# Editing a nanobody against YiaU

The target is YiaU, a LysR family transcriptional regulator from Gammaproteobacteria.

Target sequence: MTKLQLKYRELKIISVIAASENISHAATVLGIAQANVSKYLADFESKVGLKVFDRTTRQLMLTPFGTALLPYINDMLDRNEQLNNFIADYKHEKRGRVTIYAPTGIITYLSKHVIDKIKRYR

Starting nanobody, numbered sequentially along the chain: EVQLVESGGGLVQAGGSLRLFCAASGFPVGVFYMAWLRQAPGKRREWVADIRTTGRTTYADSVKDRFTISRDNAKNTVSLQMNSLKPEDTAIYFCARAYPFFDPNSDNFEGGVAYWGQGTQVTVSS

This is the structural model for those sequences.
Amino acid sequence: MTKLQLKYRELKIISVIAASENISHAATVLGIAQANVSKYLADFESKVGLKVFDRTTRQLMLTPFGTALLPYINDMLDRNEQLNNFIADYKHEKRGRVTIYAPTGIITYLSKHVIDKIKRYR
Amino acid sequence: EVQLVESGGGLVQAGGSLRLFCAASGFPVGVFYMAWLRQAPGKRREWVADIRTTGRTTYADSVKDRFTISRDNAKNTVSLQMNSLKPEDTAIYFCARAYPFFDPNSDNFEGGVAYWGQGTQVTVSS
């Protein structure tokens, strides 16, 4: 069995299709042509060897495989968002971490940005 | 096919509590991002709370520490426990199924909602 190489864009597209339950609506949401959405879905299902959606109804419905698969996909997408948030927070935390050292008997109020720059380059 | 039906709304005095329920049909609630939104008279809809497939939850600042979103996969429901209610909590509350790119802080967060419920009225009297 060939080891699967699943890309983030593929996972996002499958998740949006599932949430839309309509290829045309998913295409609108994704901002790409409907034919490309259909191709991405077909290519994904061919790659994994299993159907994610049941196409016998007016709407796309998840197959049992699709229902079991989607939480894994959505967990990965959410983890990526958390990673981006961590990176952003880390940048703000480093910029905001300032230990104020005042001379004995003198209290001085400095802007956070000035203190950060002084601390960073000492 | 896909339906979201809210219940549990009503009239309650300030300081009281209320629990909303969202019964989902046509899909398992644990597979998608789920949210509660509300619309007060004369105001735009606003995000209240959401729950991710991992169970991770987020809340609007205005309801943080007073409201709790939860999910029951066995009953296929999402609920919103509302405590310490205030008159400004008066609104129609909607259950929603969201896309993975849903961003409650976006000016166009409604574009991240795939399906809306019909809503349930919550009225908080002083």

Every structure and outcome here is a computed prediction, and none rests on a measurement.

## Mutant 1

Q: What happens when the nanobody has valine in place of Tyr33 in CDR1 and threonine in place of Arg97 in CDR3?

A: The pair is predicted to weaken binding, so the starting design remains the running best. Tyr33 lies against the target's Asn74 and hydrogen-bonds to its backbone. Arg97 hydrogen-bonds to the target backbone at Ala18 and Ala19 and forms a salt bridge with Glu21. The shorter replacements probably cannot reach these partners, but the mutant has no reliable modelled pose, and the edits cannot be judged separately.

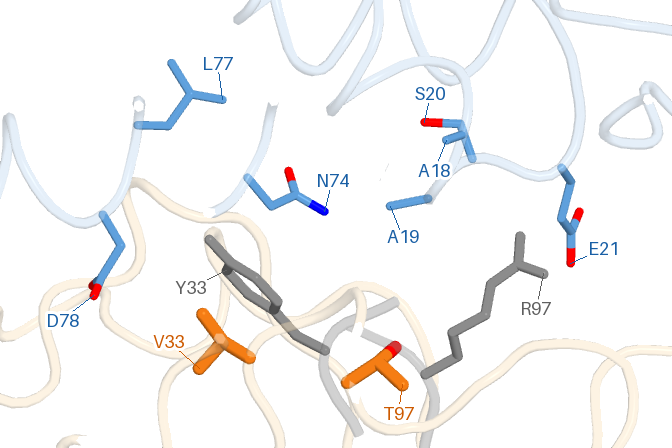
Valine in place of Tyr33 and threonine in place of Arg97 near target Ala19, Glu21 and Asn74, with old side chains gray, new ones orange and target residues blue. Here and below, any dashes link polar atoms that lie close in one sampled model; a bond that most other predictions lack is treated as absent in the text.

## Mutant 2

Q: How does CDR1 respond to alanine in place of Gly30 together with asparagine in place of Phe32?

A: This is a predicted loss, and neither edit is kept. Gly30 only grazes the target's Pro71, whereas Phe32 rests on the target's Ala18, Ala19 and Leu62. A small polar amide plausibly covers that nonpolar patch poorly. The mutant's placement is uncertain, however, and the glycine edit may also contribute.

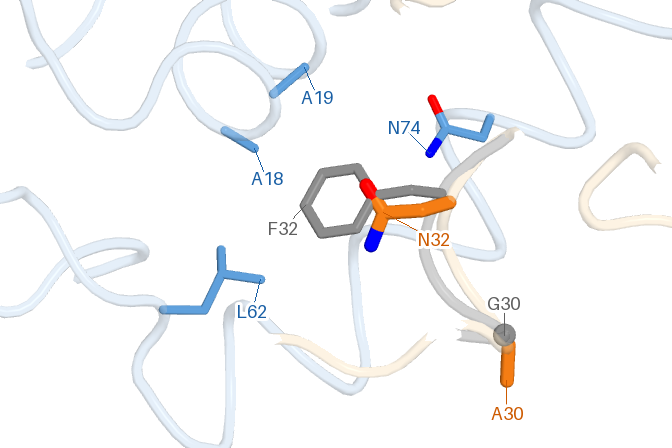
Alanine in place of Gly30 and asparagine in place of Phe32, overlaid on the earlier pose beside target Ala18, Ala19 and Leu62.

## Mutant 3

Q: What does one extra carbon do, with isoleucine in place of Val31 in CDR1?

A: It brings a large predicted gain, and this mutant becomes the running best. Like valine, isoleucine sits against the target's Leu70 and Pro71 while its backbone hydrogen-bonds to Asn74. Nearby, the binder's Phe32 trades target Leu62 for Leu70, and its Tyr33 gains a hydrogen bond to the backbone of target Asp78, although its Arg97 loses the bond to target Ala18. The larger side chain may fill the same site more snugly and help settle the loop.

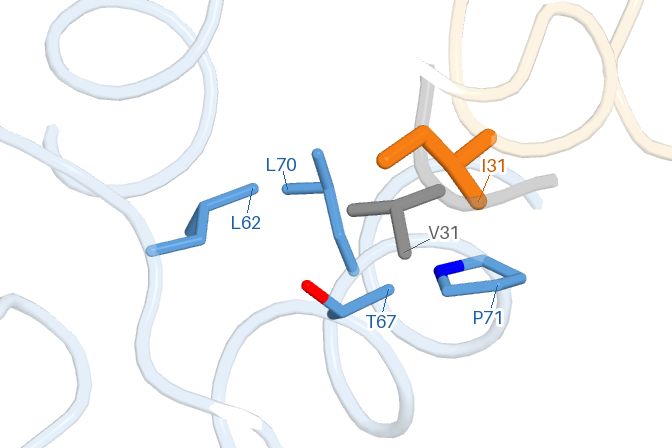
Isoleucine in place of Val31, with target Leu62, Thr67, Leu70 and Pro71.

## Mutant 4

Q: What follows from methionine in place of Tyr99 in CDR3?

A: The edit is predicted to be neutral and is not carried forward. Tyrosine contacts the target's Val16, Ala19, Ser20 and Val29, with a hydrogen bond to Ser20. Methionine gives up that bond but keeps the packing and extends it to target His25, while the binder's Ala114 leaves target Ala19. Covering this surface seems to matter more than the hydroxyl does.

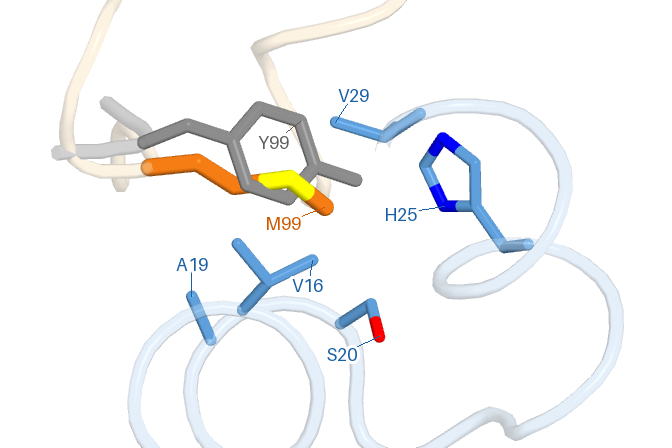
Methionine in place of Tyr99, among target Val16, Ala19, Ser20, His25 and Val29.

## Mutant 5

Q: Suppose the binder takes arginine in place of Thr58 in CDR2 and lysine in place of Tyr115 in CDR3. How does it fare?

A: It is expected to be a stronger binder, and both edits join the running best. Thr58 has no stable partner, whereas Arg58 forms a salt bridge with the target's Glu81. Tyr115 only brushes the target's Ala19, Ser20 and Glu21, and lysine makes no lasting contact. The binder's Val2 also comes to rest on target Glu21. The new salt bridge is a likely explanation, though neither edit is tested alone.

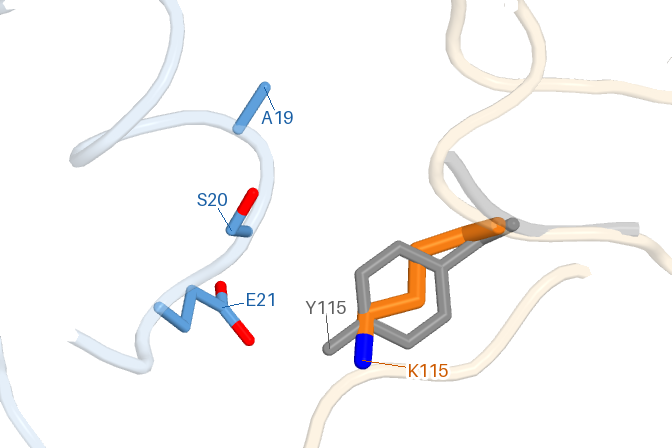
Lysine in place of Tyr115, near target Ala19, Ser20 and Glu21.

## Mutant 6

Q: What is the effect of valine in place of Phe109 in CDR3?

A: Predicted binding is about the same, and the running best keeps phenylalanine. Neither side chain holds a contact with the target, which is probably why removing a large ring matters so little. A residue can belong to a CDR without belonging to the interface.

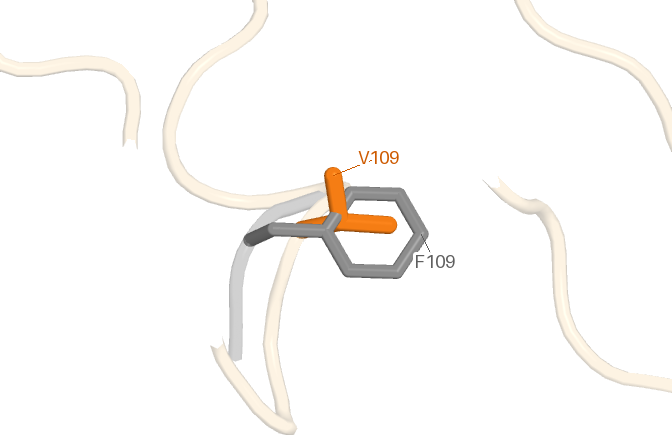
Valine in place of Phe109, with no target residue near enough to draw.

## Mutant 7

Q: How does alanine in place of Ile31 in CDR1 compare?

A: It is inferior by the score, so isoleucine stays. In the running best, Ile31 reaches the target's Thr67 as well as Leu70 and Pro71. Alanine loses Thr67 but retains the rest, including the backbone hydrogen bond to target Asn74. The binder's Phe32 regains target Leu62, while its Tyr99 loses a hydrogen bond to target His25. A lone methyl group presumably leaves the site underfilled.

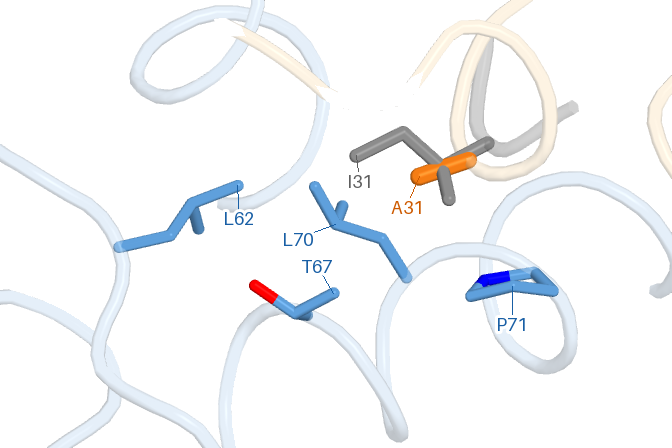
Alanine in place of Ile31, facing target Thr67, Leu70 and Pro71.

## Mutant 8

Q: What comes of methionine in place of Phe101 in CDR3?

A: No appreciable gain or loss is predicted, and the edit is set aside. Both side chains lie against the target's Lys12, Val16 and Val29. As at binder position 99, a flexible nonpolar chain appears able to stand in for an aromatic ring.

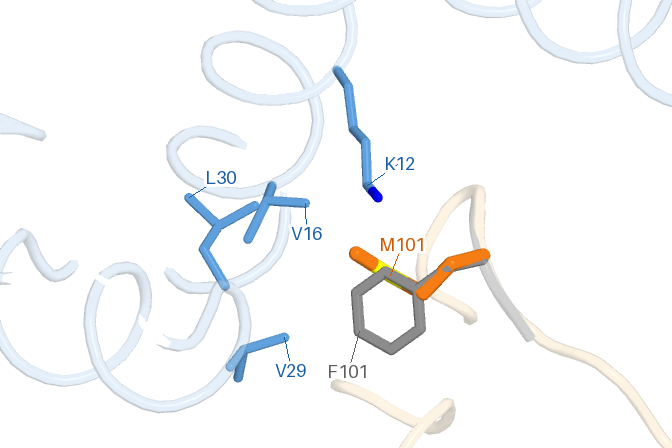
Methionine in place of Phe101, beside target Lys12, Val16 and Val29.

## Mutant 9

Q: Where does the design stand with serine in place of Arg52 in CDR2 and aspartate in place of Lys115 in CDR3?

A: It is expected to be a much weaker binder, and the running best is unchanged. Arg52 forms salt bridges with the target's Asp78 and Glu81, while serine scarcely reaches Asp78. Asp115 just skims target Ala19, where lysine had no stable contact. The binder's Tyr33 gains contact with Asp78, but other interactions go, including the bridge from its Arg58 to Glu81. Lost charge pairing is the likely cause, although the aspartate may share responsibility.

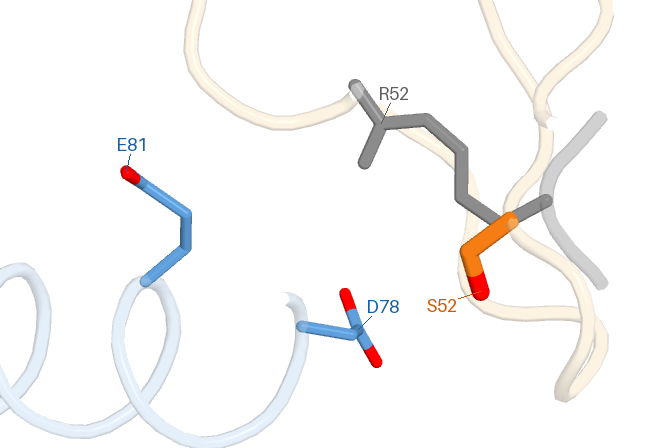
Serine in place of Arg52, opposite target Asp78 and Glu81.

## Mutant 10

Q: And what of asparagine in place of Arg52, with nothing else changed?

A: The edit is predicted to be strongly deleterious, so arginine is retained. Asparagine hydrogen-bonds to the target's Asp78 but cannot form arginine's salt bridges. Hydrogen bonds also vanish between binder Tyr33 and the Asp78 backbone, and between binder Thr53 and target Asp75. This single edit suggests that the position needs length and positive charge, and that polarity alone falls short.

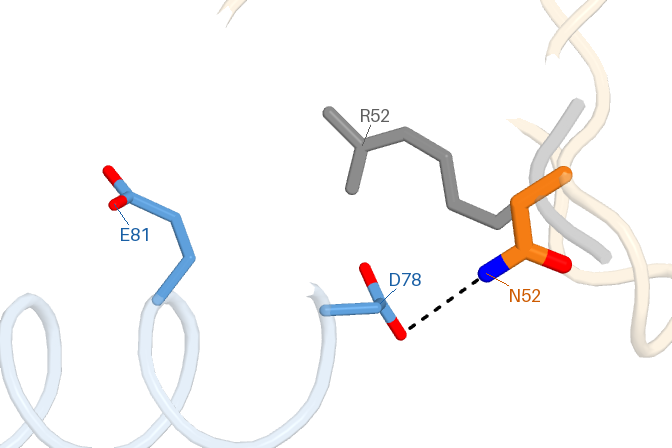
Asparagine in place of Arg52, with target Asp78 and Glu81.

## Mutant 11

Q: Further along CDR2, what does isoleucine in place of Arg56 do?

A: It produces a large predicted loss and is dropped. In the running best, Arg56 pairs with the target's Asp78 and Glu81 and leans on Gln82. Isoleucine makes only glancing contact with Asp78 and Gln82. The binder's Arg52 and Arg58 also lose their bridges to Glu81, which suggests that these arginines work as a network over the acidic helix.

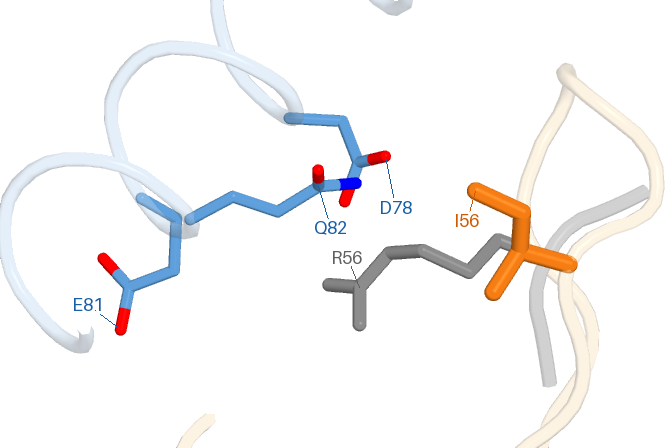
Isoleucine in place of Arg56, near target Asp78, Glu81 and Gln82.

## Mutant 12

Q: How does an isomer perform in CDR1, with leucine in place of Ile31?

A: Leucine is predicted to weaken binding and is not adopted. It keeps the target's Thr67 and Pro71 and the backbone bond to Asn74, but loses Leu70. The bond from binder Tyr99 to target His25 also goes. Since the isomers are equal in size, shape is the probable difference: isoleucine branches closer to the backbone.

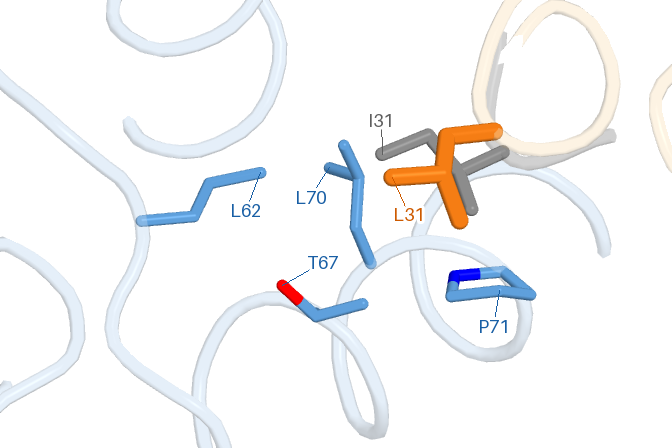
Leucine in place of Ile31, beside target Thr67, Leu70 and Pro71.

## Mutant 13

Q: What results from arginine in place of Ile31 in CDR1 plus tyrosine in place of Arg52 in CDR2?

A: The mutant is far inferior by the score, and both edits are discarded. It cannot be placed reliably on the target, so only the old contacts offer guidance. Arginine brings a charge to where Ile31 meets the target's Thr67, Leu70 and Pro71, and tyrosine removes the charge that pairs with target Asp78 and Glu81. Either mismatch could be costly.

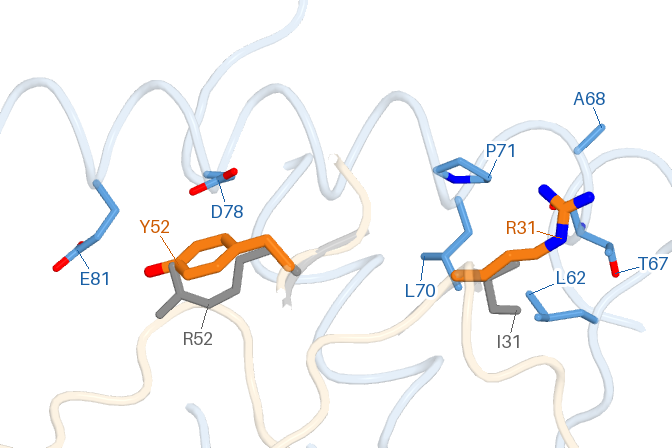
Arginine in place of Ile31 and tyrosine in place of Arg52, with target Thr67, Leu70, Pro71, Asp78 and Glu81.

## Mutant 14

Q: Take tryptophan in place of Ile31 in CDR1 and lysine in place of Arg97 in CDR3. What is the outcome?

A: Binding is predicted to weaken greatly, and the running best stands. Tryptophan keeps the target's Thr67, Leu70 and Asn74 but exchanges Pro71 for Leu62. Lysine preserves arginine's contacts with target Ala19, though not its salt bridge to Glu21. The binder's Val2 and Tyr99 lose their links to target Glu21 and His25, respectively. The bulky ring may fit poorly, but its effect cannot be separated from that of lysine.

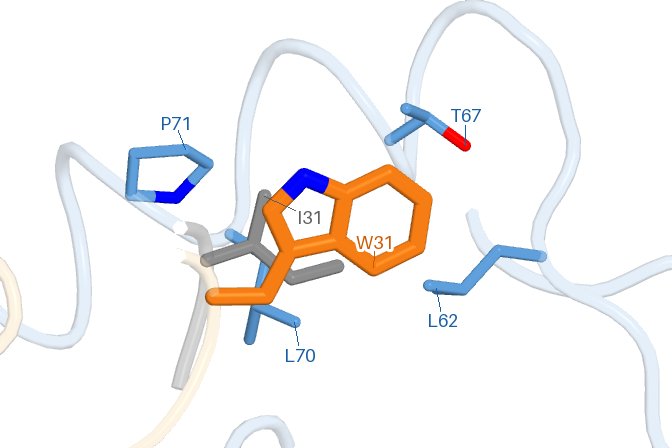
Tryptophan in place of Ile31, among target Leu62, Thr67, Leu70 and Pro71.

## Mutant 15

Q: What does lysine in place of Phe32 mean for CDR1?

A: A large loss is predicted, so phenylalanine remains. Its ring covers the target's Ala18, Ala19 and Leu70, none of which can offset a positive charge. The cost of burying lysine there is a reasonable explanation, although the mutant yields no dependable pose to check it against.

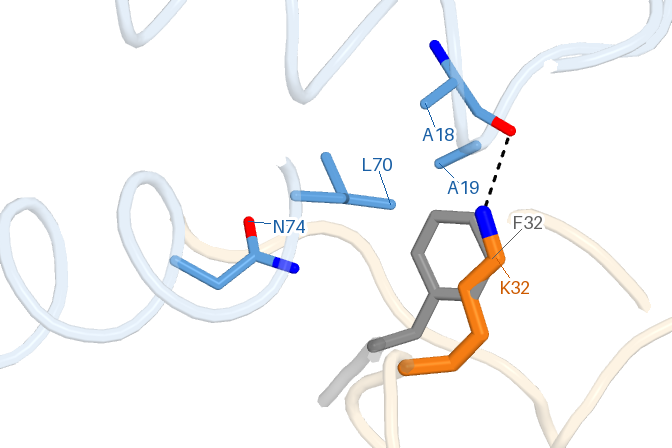
Lysine in place of Phe32, near target Ala18, Ala19, Leu70 and Asn74.

## Mutant 16

Q: How does the binder fare with leucine in place of Ala98 in CDR3?

A: The edit is predicted to be beneficial and enters the running best. Alanine has no persistent target contact, and leucine only grazes the target's Ala19. Meanwhile, target Glu21 loses its contact with binder Val2 and its salt bridge with binder Arg97. The contacts do not explain this gain; an effect on the loop's own shape is one possibility.

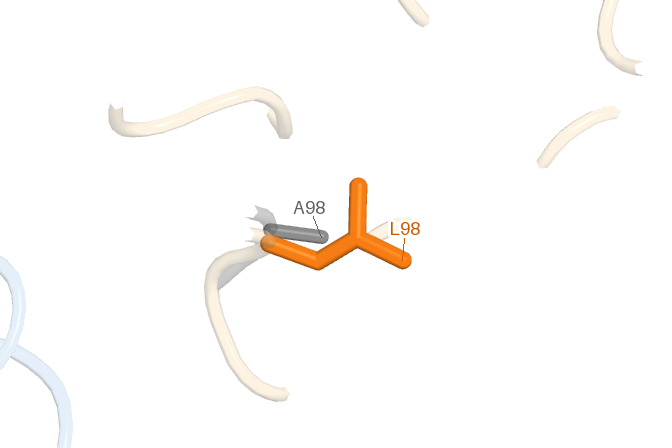
Leucine in place of Ala98, with no target residue close enough to show.

## Mutant 17

Q: What happens with valine in place of Phe32 in CDR1 and glutamate in place of Arg56 in CDR2?

A: Together they are predicted to be strongly deleterious, and neither is kept. Valine gives up the ring's packing against target Ala18 and Ala19 and merely brushes Leu70 and Asn74. Glutamate loses the bridge to target Asp78, instead pairing with Arg79 and hydrogen-bonding to Gln82. The binder shifts on the target, rearranging backbone hydrogen bonds. Lost packing and an acid beside an acidic patch probably outweigh the new bridge, though each edit's share is unknown.

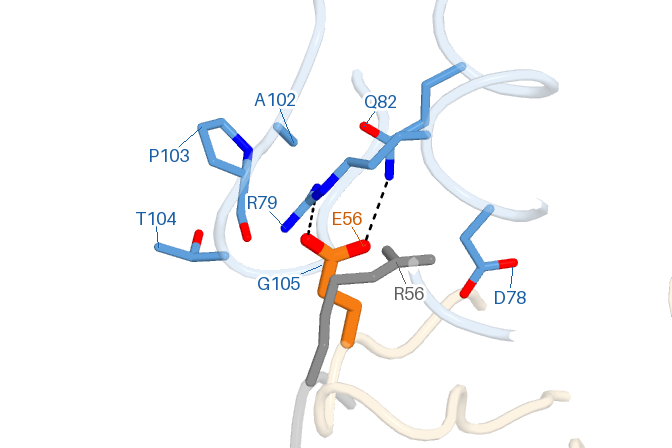
Glutamate in place of Arg56, with target Asp78, Arg79 and Gln82.

## What the predictions favor

The best design overall has isoleucine in place of Val31, arginine in place of Thr58, leucine in place of Ala98 and lysine in place of Tyr115. It is expected to be a much stronger binder than the start, and its interface is modelled with confidence.

Final sequence: EVQLVESGGGLVQAGGSLRLFCAASGFPVGIFYMAWLRQAPGKRREWVADIRTTGRTRYADSVKDRFTISRDNAKNTVSLQMNSLKPEDTAIYFCARLYPFFDPNSDNFEGGVAKWGQGTQVTVSS

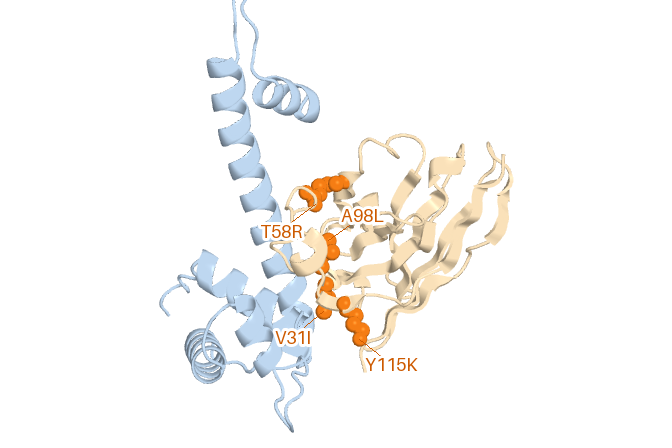
The whole final complex, with the target pale blue, the binder pale orange and side chains that differ from the start as orange spheres.

In CDR2, the predictions favor long, positive side chains facing the target's Asp78 and Glu81. Single edits support the binder's Arg52 and Arg56, while Arg58 has support only as part of a pair. The binder's Thr53 and Thr54 contact target Asp75 but are never varied.

In CDR1, they favor well-fitted nonpolar packing. Isoleucine at position 31 outranks valine, alanine and leucine against the target's Thr67, Leu70 and Pro71, and phenylalanine at 32 suits the target's Ala18 and Ala19. The binder's Tyr33, like Arg97 in CDR3, hydrogen-bonds to the target backbone and seems worth keeping, though neither is edited alone.

In CDR3, positions 99 to 101 cover the surface around the target's Val16 and Val29, and methionine serves about as well as a ring at either 99 or 101. Leucine is favored at 98 for reasons that remain unclear.

Above all, the predictions argue against neutralizing or reversing the charge at binder positions 52 and 56, putting charge on the nonpolar surface beneath CDR1, and departing from isoleucine's size and shape at position 31.